Q: What surface does this nanobody cover on its target, a lipoprotein from Sinomonas atrocyanea?

Target: MLVPALLTAAALGLSGCSAQLSTKDSCAQYQSIEKNVSTLGGTPSSSQVSGVASQMGTLAQKASDDVKKDIAAIAEGLEGYANGDQSALSTSKVSGAVSHLHTVCSAG

Starting nanobody: EVQLVESGGGLVQAGESLRLSCAASGSNLSVKTVGWYRQPPGKQREGVAAIDPDGSTKYAESVKGRFAISKANAKNTVYLQMNSLRPEDTAVYYCKVAVWFVDYWGQGTQVTVSS

Predicted structure:
Amino acid sequence: MLVPALLTAAALGLSGCSAQLSTKDSCAQYQSIEKNVSTLGGTPSSSQVSGVASQMGTLAQKASDDVKKDIAAIAEGLEGYANGDQSALSTSKVSGAVSHLHTVCSAG
Amino acid sequence: EVQLVESGGGLVQAGESLRLSCAASGSNLSVKTVGWYRQPPGKQREGVAAIDPDGSTKYAESVKGRFAISKANAKNTVYLQMNSLRPEDTAVYYCKVAVWFVDYWGQGTQVTVSS
């Protein structure tokens, strides 16, 4: 019964402590990561891909329901690729997620 | 699905110009590096030009001063302006974009330059 966190959580619920991003903010973060990846030179190392996979996984946890599954599918593909499965990013699951994210994040 | 479609190829005389277009669906080209490649008859595919998200461009030495790559972000399209064409520019021209470390290619457009 002595849990100040209940009162603090209620107060923080009115501020920017939201755990979930809007679709607009989810799209902005996805596009930022995608842009940074597209400017990498050469063949990326396993550790570079693993770092990107971690960023995408963290984003998937926070992303809006409109895009969460797509971001998670790409993160899963990146993890597989980093672990030596060179086909993990070439699946229909990943390409479909990329295309769907493009549609959602381009909607006006 | 991510798709790239090239157009604008054809048969022209040496010294003439063509403009190729690469239109994309399923991916936003404005935030990606887009490249033009060509495959001359009986030869390996070779890089021609590239444009980065910040607008920086690179060209193969054989086309510098004659070819210009540009983009129209509102149309999700990348162009290759080819001036002062020579018979050795005869090739199938392809555009390419990498998305999450996977290369996507168009089907290609034929450019034929007669002497």

A: A mostly helical one. The binder's CDR3 residues Trp100 and Phe101 sit in a hydrophobic pocket that includes the target's Ile33, Val37, Leu78 and Leu89, while CDR1 meets the target's polar Glu34, Ser38 and His102. Numbering is sequential along each chain, not an antibody scheme. All structures and binding outcomes here are computed, not measured.

Q: Should Lys32→Leu in CDR1 and Val102→Thr in CDR3 be kept?

A: Yes, they are predicted to boost binding greatly, and this becomes the parent sequence. Leu32 gives up lysine's salt bridge to the target's Glu34 but still rests against it. Where valine only touched the target's Leu89, Thr102 hydrogen-bonds to that backbone and contacts neighbouring Ser90. The binder's Thr33 also gains hydrogen bonds to the target's Ser38. Neither mutation can be credited alone.

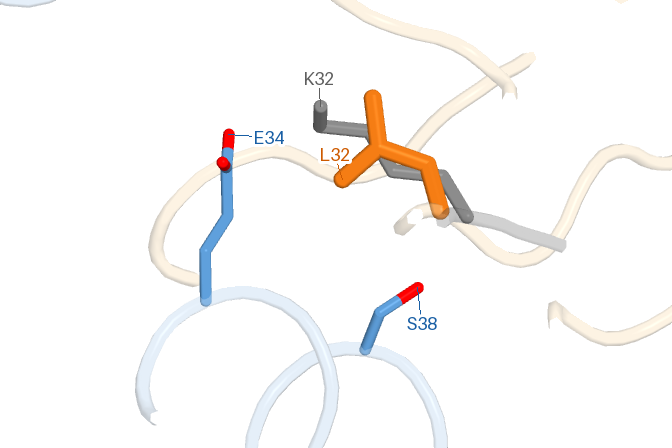
Lys32→Leu beside Glu34 and Ser38, with the old side chain gray, the new one orange and target residues blue. In every panel, a dashed line is a polar contact in that particular model; the text counts only contacts that most of the models share.

Q: Following Gly26→Asn and Val31→His in CDR1, plus Phe101→Val, how does the binder compare with the parent sequence?

A: It is predicted to bind far worse, and no reliable placement emerges. Phe101 had nestled among the target's Val37, Pro44, Val49, Leu78 and Leu89. Valine may leave that space underfilled, though the CDR1 mutations could also be responsible.

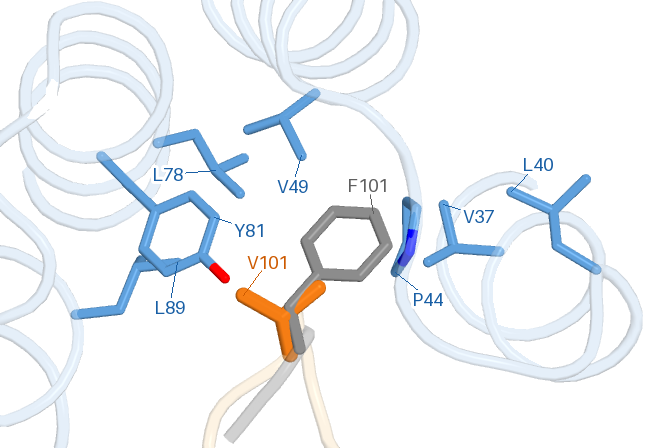
Phe101→Val amid the target's Val37, Pro44, Val49, Leu78 and Leu89.

Q: What is the net effect of Leu32→Ile with CDR3's Val99→Ile and Tyr104→Arg?

A: A predicted loss. The isoleucines keep their predecessors' contacts with the target's Glu34 and Val98, and Arg104, like tyrosine, only grazes the surface. The contacts don't explain the drop.

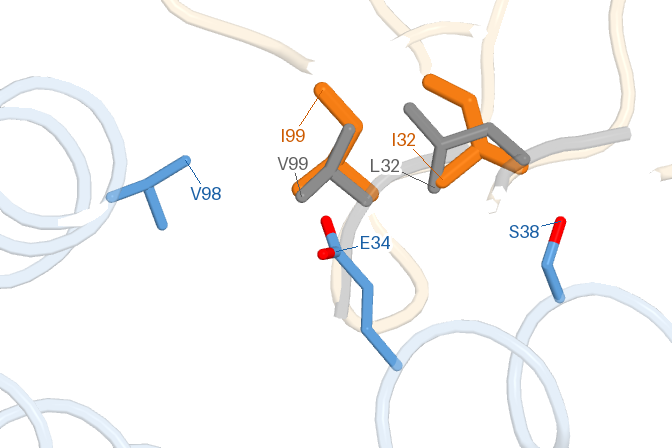
Leu32→Ile and Val99→Ile near the target's Glu34, Ser38 and Val98.

Q: After Leu32→His, Thr33→His and Thr102→Val, does the binder attach better?

A: No, far less well in the prediction. His32 adds a hydrogen bond to the target's Glu34, but His33 loses threonine's bonds to the target's Ser38, and Val102 has no hydroxyl to offer the target's Leu89 backbone. The lost bonds may outweigh the new one.

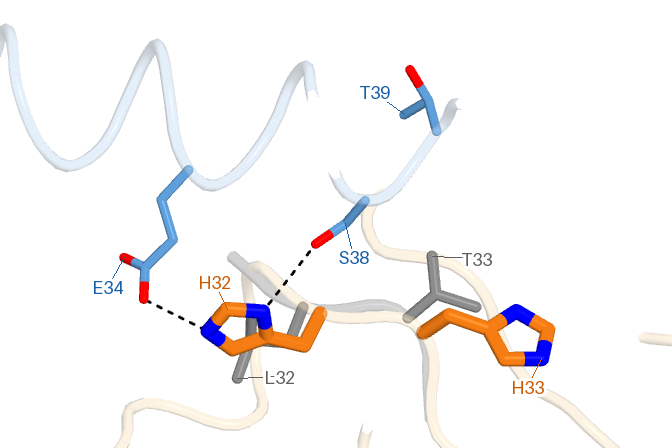
Leu32→His and Thr33→His beside the target's Glu34, Ser38 and Thr39.

Q: Should Val31→Ala, Leu32→Arg and Thr33→Ser go forward?

A: No, they are predicted to undermine binding severely. Arg32 forms a salt bridge with the target's Glu34, but the smaller Ala31 loses valine's packing against the target's Glu34 and Lys35, and Ser33 makes no lasting contact. One charge pair apparently cannot compensate for a loosened CDR1.

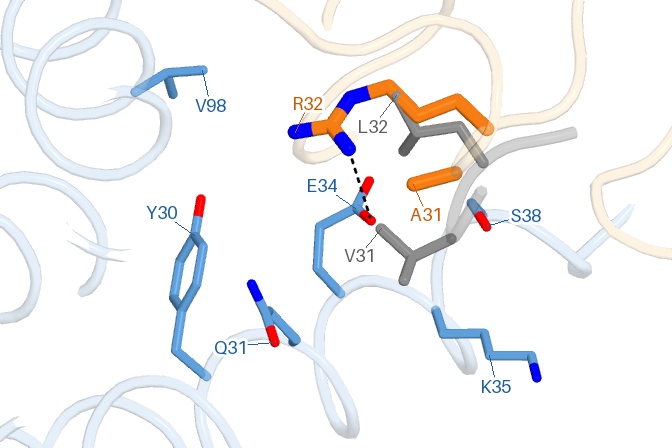
Val31→Ala and Leu32→Arg near the target's Glu34, Lys35 and Ser38.

Q: How does Thr102→Arg alone compare with the parent sequence?

A: Predicted binding is comparable, so threonine stays. Arginine still leans on the target's Ser90 but drops the hydrogen bond to its Leu89 backbone, suggesting that this bond is replaceable.

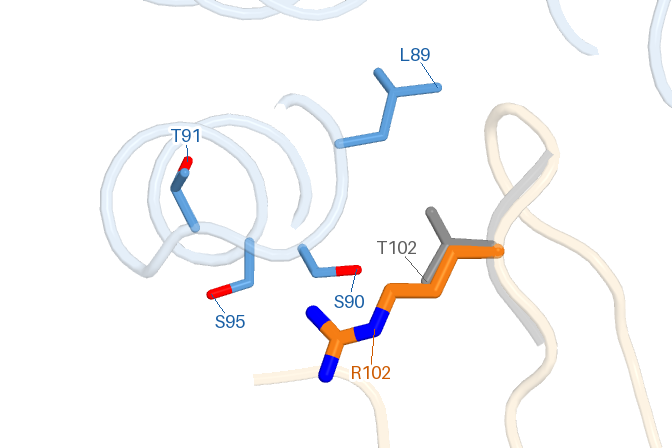
Thr102→Arg beside the target's Leu89, Ser90 and Ser95.

Q: What is the net effect of Gly26→Arg, Ser27→Glu and Asn28→Gly in CDR1?

A: A large predicted loss. The original residues only brushed the target. Now Arg26 hydrogen-bonds to the target's His102 and Glu27 to its Ser106, while Gly28 loses touch. The new bonds don't account for a loss; moving a glycine might disturb the loop's shape.

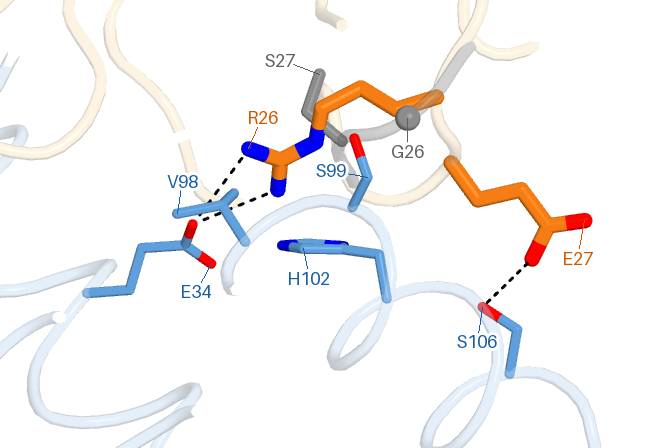
Gly26→Arg and Ser27→Glu near the target's Ser99, His102 and Ser106.

Q: With Ser27→Tyr, Thr33→Tyr and CDR2's Pro53→Phe, does the binder attach better?

A: No, less well, as modelled. Tyr27 spreads over the target's Ser95, Val98, Ser99 and His102. However, Tyr33 loses the bonds to the target's Ser38, and Phe53 keeps only Lys35 of proline's two target partners. The binder's Val31 also shifts away from the target's Glu34, so the added bulk may displace CDR1.

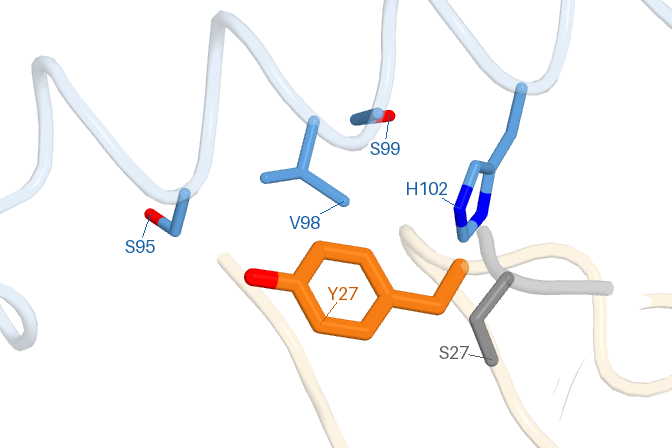
Ser27→Tyr against the target's Ser95, Val98, Ser99 and His102.

Q: Should Leu32→Trp and Val99→Pro be kept?

A: No, they are expected to weaken binding. Trp32 hydrogen-bonds to the target's Glu34 and covers more surface than leucine, but Pro99 loses valine's hydrophobic contact with the target's Val98. The binder's Thr33 also loses bonds to the target's Ser38. Either loss could matter.

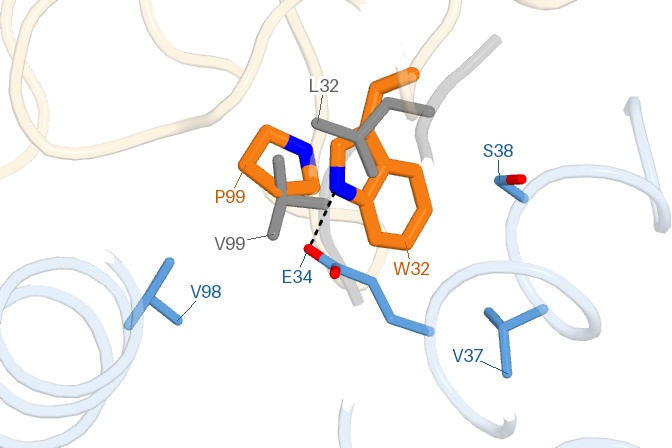
Leu32→Trp and Val99→Pro near the target's Glu34, Val37, Ser38 and Val98.

Q: Following Asn28→His and Tyr104→His, how does the binder compare?

A: It is predicted to bind comparably, and the parent sequence stands. His28 turns a glancing contact into hydrogen bonds with the target's His102. Meanwhile His104 leaves the surface and the binder's Thr33 loses one bond to the target's Ser38, so the changes may cancel.

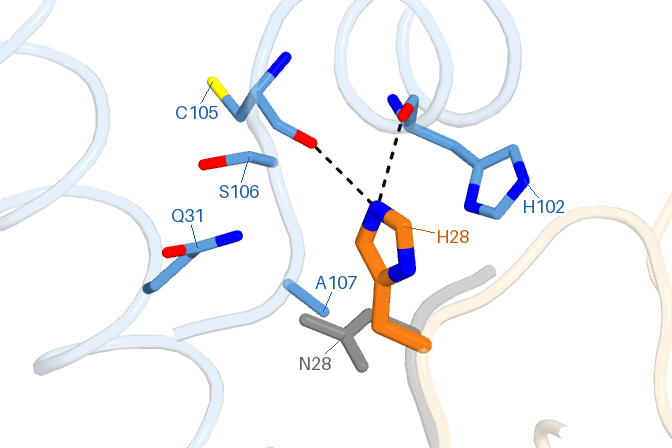
Asn28→His beside the target's Gln31, His102 and Ser106.

Q: What is the net effect of Gly26→Leu with Leu32→Thr?

A: A predicted loss. Leu26 settles against the target's Ser99, but the shorter Thr32 scarcely reaches the target's Glu34. Lost packing there, or lost glycine flexibility, could be the cause.

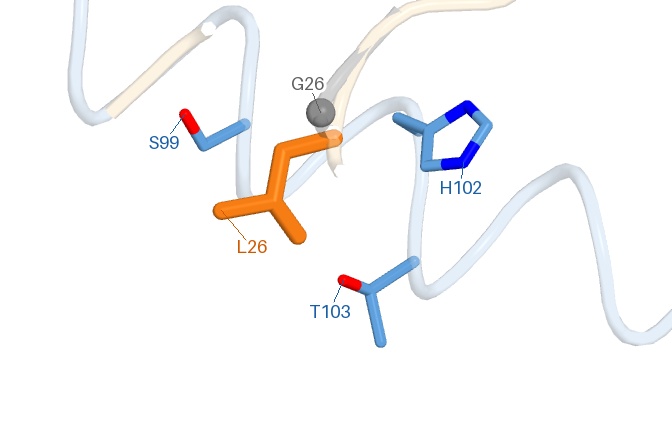
Gly26→Leu near the target's Ser99, His102 and Thr103.

Q: After Ser27→Gly, Val99→Met and Tyr104→Arg, does the binder attach better?

A: No, it is predicted to attach far less well, with no trustworthy arrangement of the complex. Of the replaced residues, only Val99 made a firm contact, with the target's Val98. Methionine may fit poorly there, but no new contacts are available to check this.

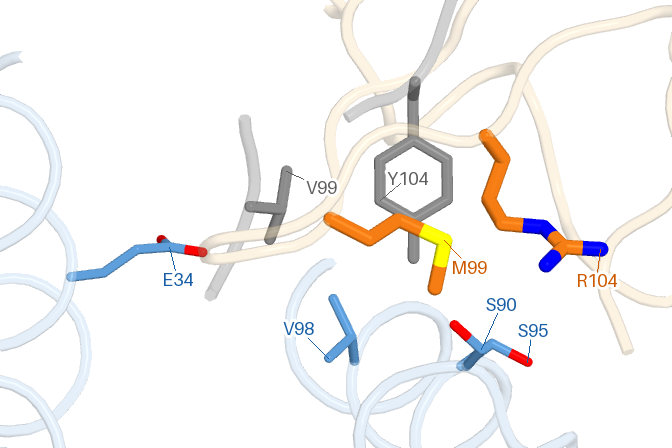
Val99→Met and Tyr104→Arg near the target's Ser90, Ser95 and Val98.

Q: Should Asp54→Asn in CDR2 go forward?

A: Yes, it is predicted to strengthen binding and joins the parent sequence. Aspartate formed a salt bridge with the target's Lys35, whereas neutral asparagine only skims that residue and Thr39. The contacts don't explain the gain, although an exposed charge pair can cost more in lost hydration than it returns.

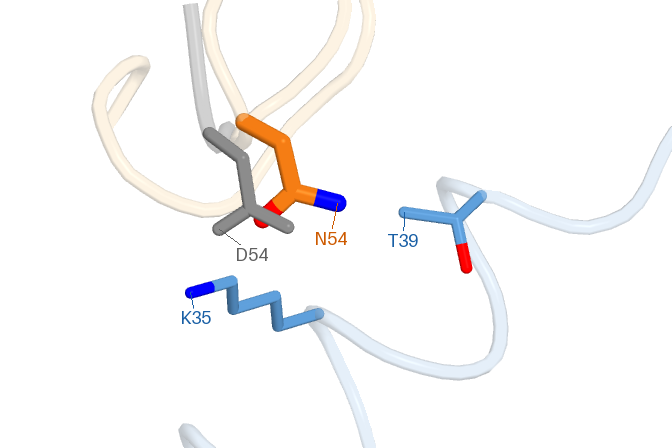
Asp54→Asn beside the target's Lys35 and Thr39.

Q: How does the binder compare with this parent sequence after Val31→Ala and Leu32→Arg?

A: It is predicted to bind far worse. Arg32 again pairs with the target's Glu34, and Ala31 trades valine's packing for a backbone hydrogen bond to the target's Ser38. The binder's Thr33, though unchanged, loses two bonds to that serine. The pair is thus costly even without a mutation at 33.

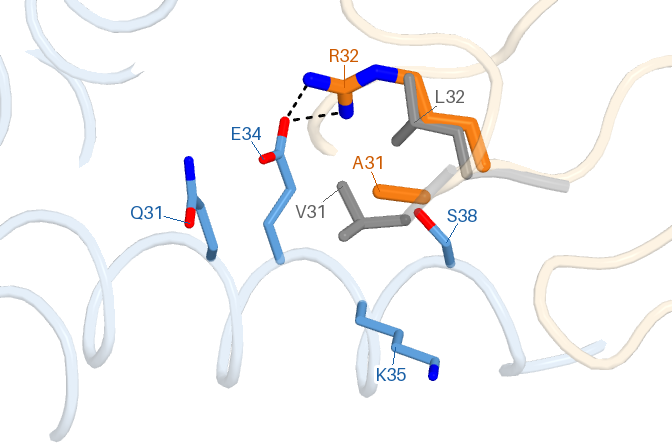
Val31→Ala and Leu32→Arg near the target's Gln31, Glu34, Lys35 and Ser38.

Q: What is the net effect of Thr33→Ser alone?

A: Essentially none is predicted, and threonine is retained. Serine keeps two of the three hydrogen bonds to the target's Ser38, so a small hydroxyl side chain seems sufficient. This points to the Ala31 and Arg32 pair as the main problem in the earlier round containing Ser33.

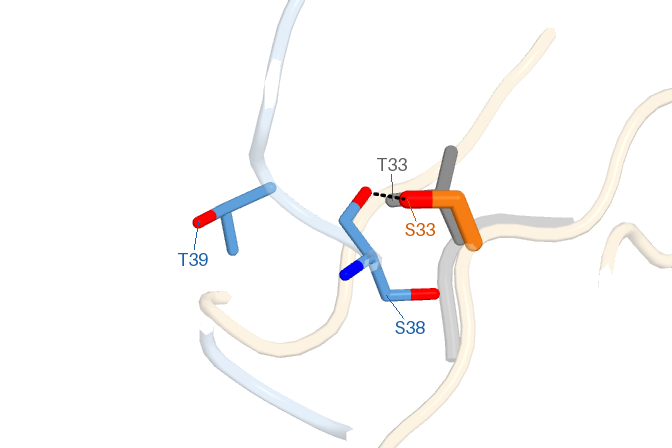
Thr33→Ser beside the target's Ser38 and Thr39.

Q: With Asn28→Thr, Leu32→Gln and CDR3's Ala98→Asn, does the binder attach better?

A: Yes, it is predicted to, and all three are carried forward. Thr28 hydrogen-bonds to the target's His102, which asparagine hardly reached. Gln32 keeps leucine's packing on the target's Glu34 and adds an uncharged hydrogen bond. Asn98, like alanine, just brushes the target's Ser38. The binder's Ser27 and Val31 gain backbone bonds while its Thr33 loses two bonds, so the credit cannot be divided.

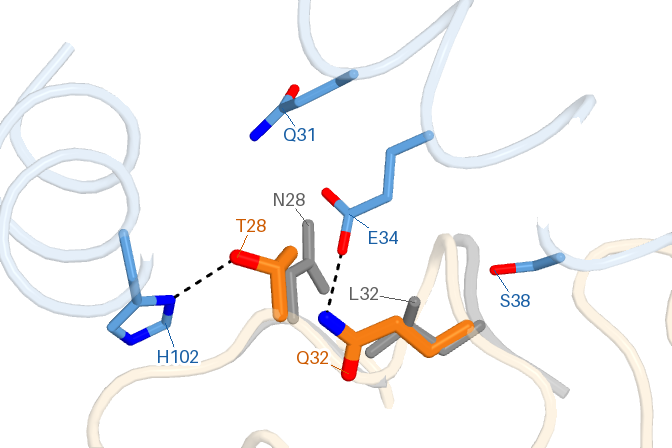
Leu32→Gln and Asn28→Thr near the target's Gln31, Glu34, Ser38 and His102.

Q: Which design is best overall?

A: That one, combining Asn28→Thr, Lys32→Gln, Asp54→Asn, Ala98→Asn and Val102→Thr. Its interface is confidently modelled, and it is predicted to bind far better than the starting nanobody.

Final nanobody: EVQLVESGGGLVQAGESLRLSCAASGSTLSVQTVGWYRQPPGKQREGVAAIDPNGSTKYAESVKGRFAISKANAKNTVYLQMNSLRPEDTAVYYCKVNVWFTDYWGQGTQVTVSS

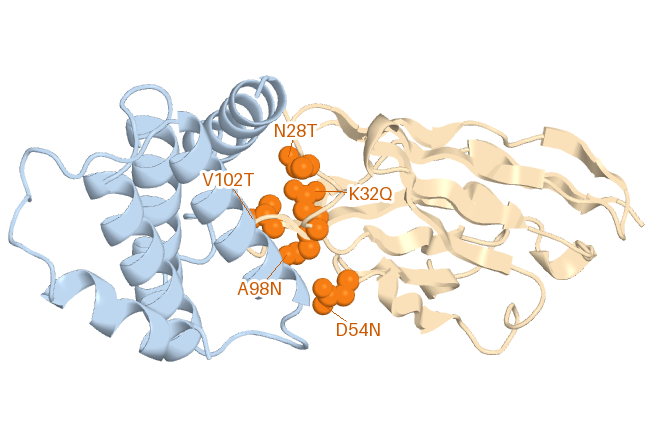
The final complex, with the target pale blue, the binder pale orange and side chains that differ from the start as orange spheres.

Q: What does this target want from a binder?

A: The predictions favor an aromatic core with a compact, uncharged rim. The binder's Trp100 and Phe101 fill the hydrophobic pocket, with Trp100 also hydrogen-bonding to the target's Tyr30, and Val99 covers the target's Val98. This core's importance is inferred mainly from contacts, since Trp100 is never mutated and the other two never alone.

Around it, the favored binders have valine at 31, glutamine or leucine at 32 against the target's Glu34, and threonine or serine at 33 facing the target's Ser38. Threonine at 28 reaches the target's His102, asparagine beats aspartate at 54, and threonine and arginine fare alike at 102.

The predictions disfavor combinations that put a ring at 33, replace Gly26 or Val99, or shrink Val31 or Phe101. They also argue against chasing salt bridges to the target's Glu34 or Lys35, as the best design has neither.